The target was a bacterial GIY-YIG domain-containing protein, possibly just one domain of it, with this sequence: MGVNVTISNLNCYCVPLVEADFKDIAAIYIILCVNSDKSWTVIDVGQSGELGERINNHDRIDCWKRKCLNNNIWVCIYPMPTLKYTKENRLKLESELRSKYHNLCGKR

The starting binder was an 81-residue minibinder: MVKVKEFSPDELIAAFAEVVNFFNSSSGGEEQKEEYIGEAVELLIDRLESASAEDRDKVLARLKEVVPDEIAEEIYNYFYP

This is the structural model for those sequences.
Amino acid sequence: MGVNVTISNLNCYCVPLVEADFKDIAAIYIILCVNSDKSWTVIDVGQSGELGERINNHDRIDCWKRKCLNNNIWVCIYPMPTLKYTKENRLKLESELRSKYHNLCGKR
Amino acid sequence: MVKVKEFSPDELIAAFAEVVNFFNSSSGGEEQKEEYIGEAVELLIDRLESASAEDRDKVLARLKEVVPDEIAEEIYNYFYP
């Protein structure tokens, strides 16, 4: 069960990490820590050409848990399908999004 | 800035199936499904209108193997009503 959330002017589809079961698509993913009052903070931004495989085997899960002590972690997806977008488009948007947030997991 | 991406017939089929299979699998939100699949159908039709008849018919035949029949038939019937 998921919800649509607008993040940095992107219409995203978000589900709890524990419920995430995505097929592959080229996409930006945004990881949120969600508070009990439904406010949220962005704790990671990434991209993948194969979203489902990336989320199932993500090497930054330990960082996500450290940045979200209540463990209410959500995955938000902004699809950038290869029919419409290049990898260069996706990498550029990822970089722009990562520059907007502080204390993200990963480099930068 | 719009970047031109050229697809071989196999790449075009895979790129279209990516969208259809993602949204038909409940991986994406239901509100976004019509938007993304509809746009993908429009993009595919535009590409096939510019393709040779040989390439178009190759793509149409292969689509029946990789996306639901209803979607493949919709696109086929656009060209051959």

The site lay mostly on the target's loops and strands. The binder's first helix rested against the target loop running from F22 to A26, and both its first and second helices met the stretch from target P79 to K84. The second helix also reached target N4 and N11. All structures here were computer models, and every binding outcome is a prediction drawn from them.

The first mutant changed S to D at position 25, where the serine lay against target K23. Expected affinity stayed about the same. The aspartate added a salt bridge to K23, while binder E31 lost its hydrogen bond to target N4. Exposed charge pairs often gain little, because water already serves both partners well.

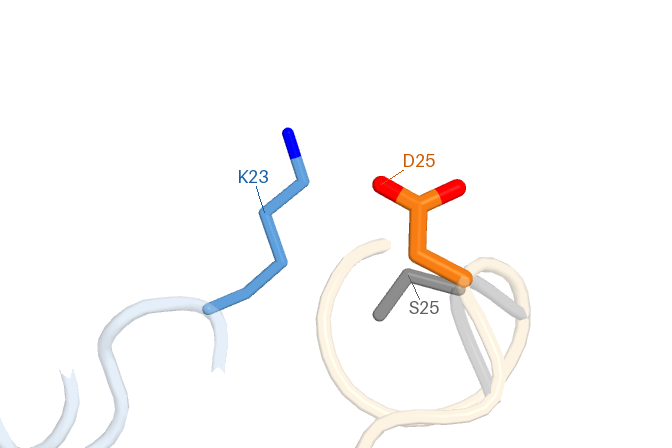
S to D at position 25 beside target K23, with the old side chain in gray, the new one in orange and the target in blue. These views use one predicted model apiece and draw its polar contacts as dashes; the text follows the consensus of the predictions, so the two can differ.

The next swap was E to M at position 18. This first-helix glutamate touched target I25 and hydrogen-bonded to the backbone of A26 and T82, as well as to the T82 side chain. The swap was expected to reduce affinity sharply, and the mutant could not be placed reliably on the target. Methionine lacks the carboxylate that had tied two target loops to the binder, which probably explains the loss.

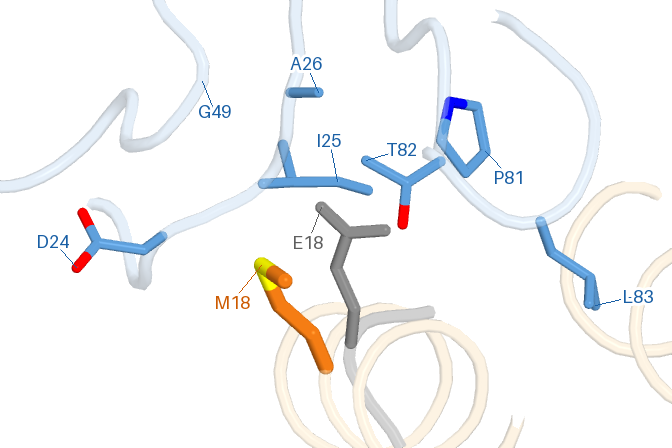
E to M at position 18, laid onto the earlier design's pose, near target I25, A26 and T82.

Binder N21, which only grazed target K23, was tried with a swap of N to W at position 21. This was expected neither to help nor to hurt. The tryptophan settled against K23, and binder F22 reached target I77, but extra bulk at this edge apparently added little.

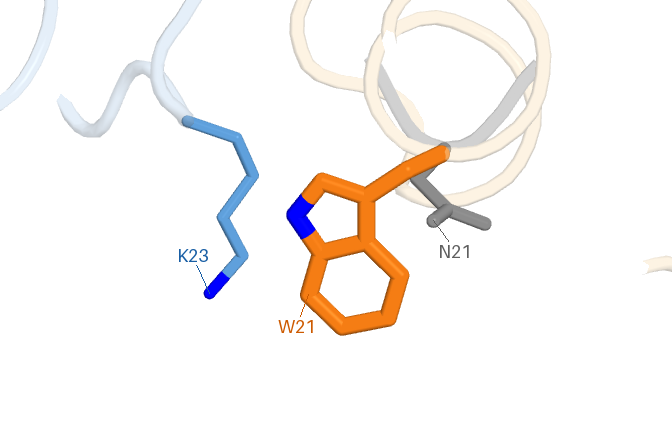
N to W at position 21, with target K23.

Then came F to Q at position 22. The binder's ring had nestled among target F22, K23, I25 and L51. This mutant was expected to hurt binding severely, and it had no dependable bound pose. A polar amide is probably a poor substitute for a ring on such a greasy patch.

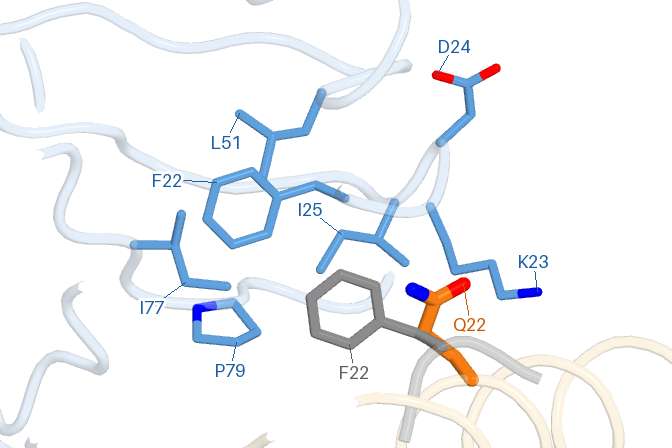
F to Q at position 22, among target F22, K23, I25 and L51.

One mutant paired E to Q at position 39 with L to V at position 43, both in the second helix. E39 had formed a salt bridge with target K84, and L43 had leaned on target L83. Together they were expected to reduce affinity. Q39 kept a hydrogen bond to K84, and V43 still touched L83. The lost charge, the shorter side chain or both could have been responsible.

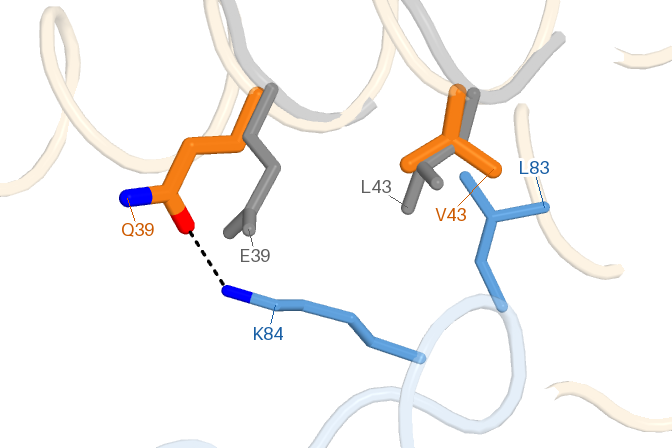
E to Q at position 39 and L to V at position 43, with target L83 and K84.

Another pair was Q to M at position 32 and K to Y at position 58. Q32, in the second helix, had hydrogen-bonded to the backbone of target N11, while K58, in the third, had no lasting target contact. The pair was expected to enhance affinity, and it became the best design so far, with both swaps carried forward. M32 lay across target C12, Y13 and P79, while Y58 stayed off the interface. Binder F22 also reached I77, and E31 lost its bond to N4. Covering nonpolar surface with a flexible methionine was a plausible cause, although neither swap was tested alone.

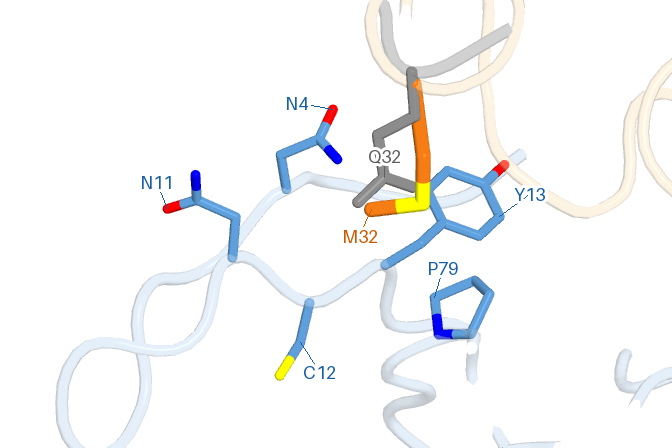
Q to M at position 32, near target N11, C12, Y13 and P79.

On that background came F to L at position 22, where the ring now touched target F22, K23, I25, L51 and I77. A large drop in affinity was expected. Leucine reached only I25 and P79, and binder F23 and S25 lost their contacts too, though L43 gained one with target K84. Being hydrophobic was apparently not enough, and the patch seemed to need the breadth of a ring.

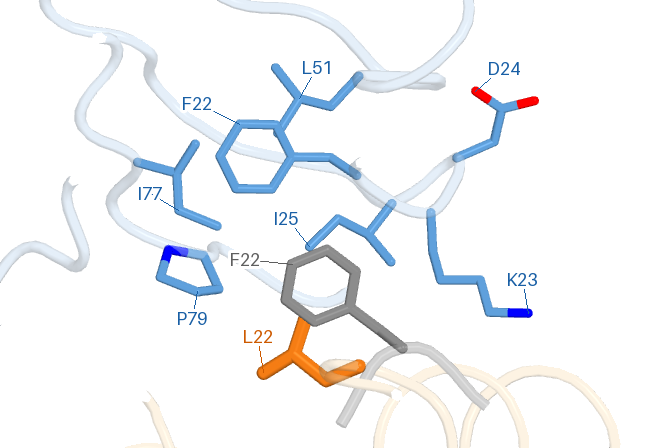
F to L at position 22, with target F22, K23, I25, L51, I77 and P79.

The swap of E to K at position 39 reversed the charge of the residue paired with target K84. It was expected to hurt. K39 made no persistent contact, and new contacts from binder V2 to target K84, Y85 and T86 did not compensate. Replacing an attraction with two neighboring positive charges was the likely cause.

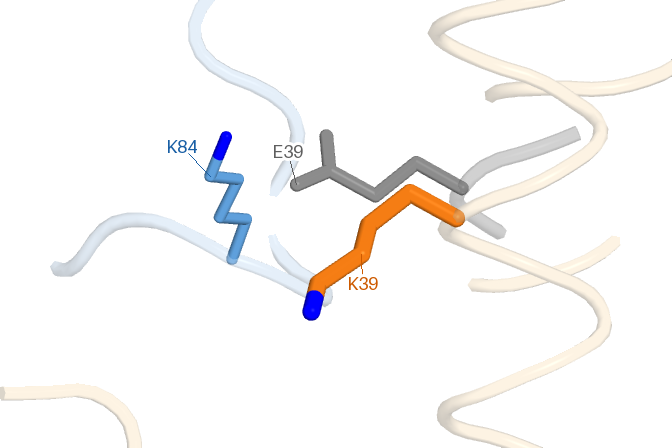
E to K at position 39, with target K84.

The following mutant combined F to Y at position 22 with Y to Q at position 36. Binder F22 sat on its hydrophobic patch, while Y36 touched target P79 and P81 and hydrogen-bonded to the P79 backbone. Little change in affinity was expected, and neither swap was kept. Y22 held on to K23, I25 and L51, but Q36 left the interface. Binder M32 lost P79, while E18 and E31 gained contacts with target P81 and N4. The result suggested that another aromatic could serve at position 22 and that Y36 was dispensable in this setting, although opposing effects might have canceled.

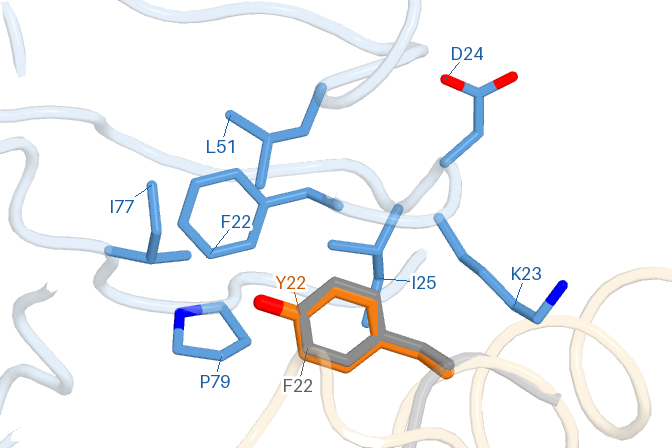
F to Y at position 22, with target F22, K23, I25 and L51.

Next, Y to M at position 36 was joined with E to Q at position 39, replacing the tyrosine on the two target prolines and the acid facing K84. This combination was expected to hurt badly. M36 touched only P81, Q39 hydrogen-bonded to K84, and binder F22 lost I77. New contacts from binder S26 and S27 to target Y13 and G2 did not rescue it. Every mutant lacking E39 had fared worse, which pointed toward the missing salt bridge, but the blame could not be divided here.

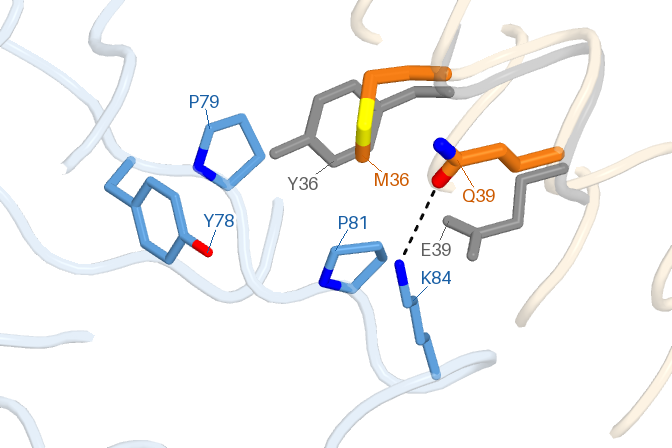
Y to M at position 36 and E to Q at position 39, with target P79, P81 and K84.

A swap of N to Q at position 21 lengthened the amide that brushed target K23. Expected binding was essentially unchanged. The glutamine also just skimmed K23, consistent with a tolerant position on the rim.

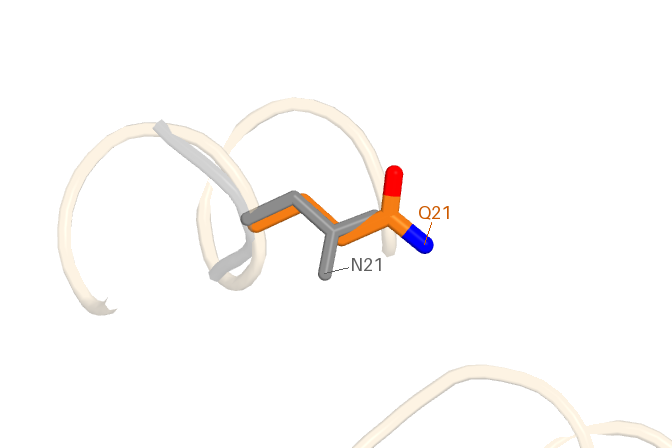
N to Q at position 21, with no target residue close enough to be drawn.

In the loop after the first helix, the next swap was S to L at position 26. The serine had made only glancing contact with target Y13. The swap was expected to enhance affinity and was carried forward into a new best design so far. Leucine fitted against target Y13 and F22. The backbone of binder S27 hydrogen-bonded to target G2 and Y13, and M32 added a contact with N11, while binder F22 let go of I77. The same S27 bonds had appeared in the poorly faring M36 and Q39 mutant, so the leucine's cover of two aromatic rings seemed the likelier source of the gain.

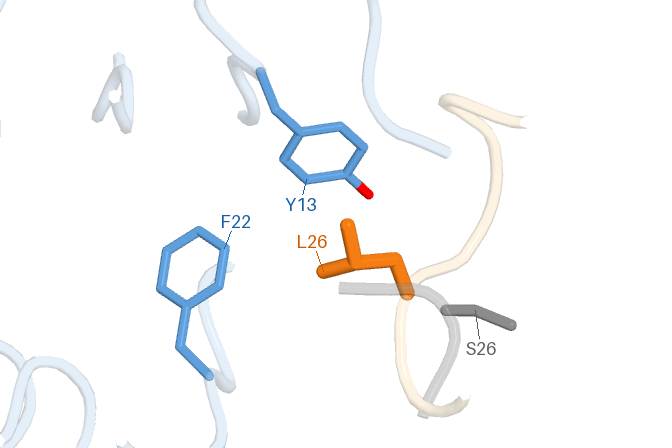
S to L at position 26, with target Y13 and F22.

A further mutant carried M to N at position 1 and A to S at position 61, at the binder's N terminus and in its third helix. Neither original residue held a steady target contact. The pair was expected to leave affinity much as it was. Both replacements also stayed clear of the target, and a new contact between binder F7 and target T82 made no evident difference.

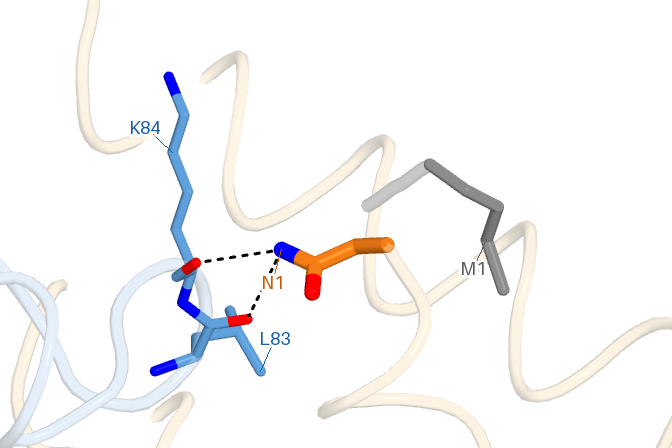
M to N at position 1, with the old binder laid onto the new pose, near target L83 and K84.

Then K to M at position 5 was combined with F to H at position 23. Binder K5 had lightly brushed target T82, and F23, in the first helix, had rested on target P79. Reduced affinity was expected. M5 gained contacts with target K84, Y85 and T86, and H23 still touched P79, so the contacts alone did not explain the decline. The more polar histidine may have suited the proline less well, but the swaps were not separated.

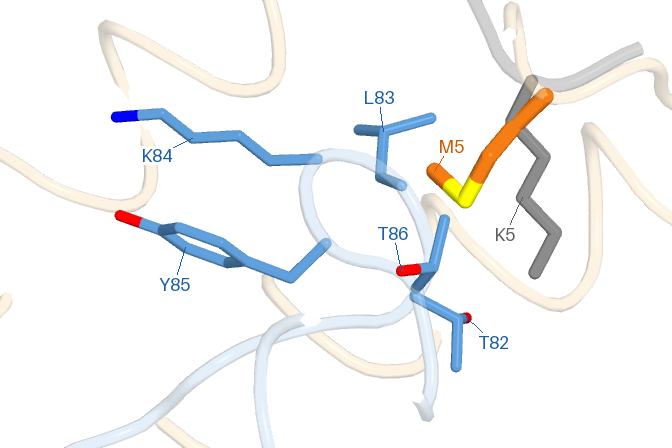
K to M at position 5, with target T82, L83, K84, Y85 and T86.

The swap of K to N at position 3 altered a loop residue with no regular target partner. No real effect on affinity was expected. N3 found no partner either, and although binder V2 came to rest on target L83, K84 and Y85, contacts from this end of the chain seemed to count for little.

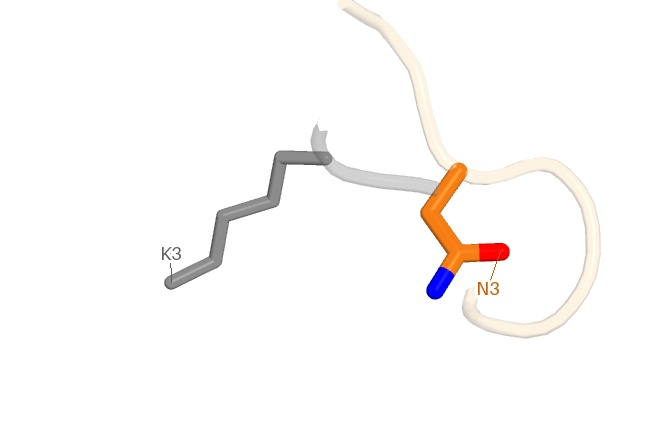
K to N at position 3, with the old binder laid onto the new pose and no target residue close enough to be drawn.

The swap of S to T at position 8 involved another loop residue away from the target. It too was expected to be neutral. The threonine remained out of contact, as might be anticipated for so small a change.

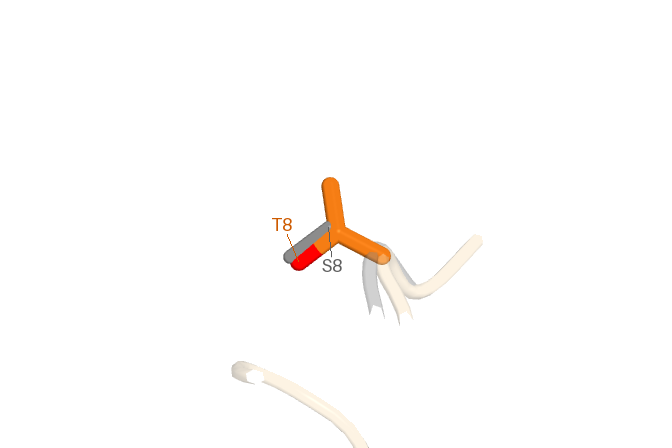
S to T at position 8, with no target residue close enough to be drawn.

The best design overall carried S to L at position 26, Q to M at position 32 and K to Y at position 58. It had a confidently modeled interface and was expected to bind more tightly than the starting design. Its sequence was: MVKVKEFSPDELIAAFAEVVNFFNSLSGGEEMKEEYIGEAVELLIDRLESASAEDRDYVLARLKEVVPDEIAEEIYNYFYP

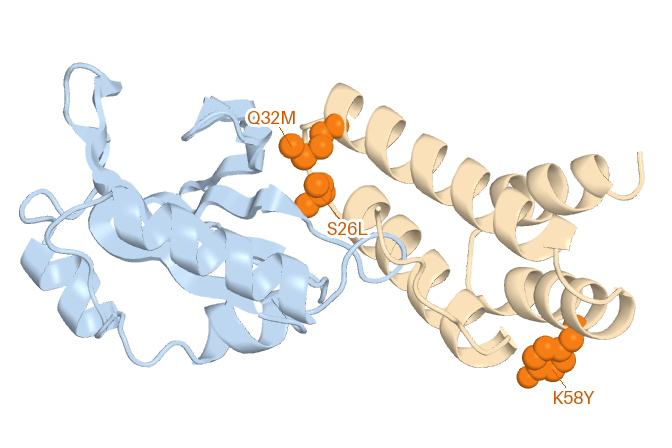
The whole final complex, with the target in pale blue, the binder in pale orange and the side chains that differ from the start as orange spheres.

For this target, the predictions favored a hydrophobic face supported by well-placed acids. Binder position 18 called for a glutamate bonding to target A26 and T82, and position 22 for an aromatic ring over target K23, I25 and L51. Position 39 did best as a glutamate facing target K84. Leucine was favored at position 26, against target Y13 and F22, and probably methionine at position 32, across target C12, Y13 and P79. Binder F23, Y36 and L43 were reasonable to keep, although their individual roles were not isolated.

The predictions argued against methionine at position 18, glutamine or leucine at position 22, and a positive charge at position 39. They offered little reward for the changes tried at rim positions 21 and 25, or for extra contacts from the binder's N-terminal end.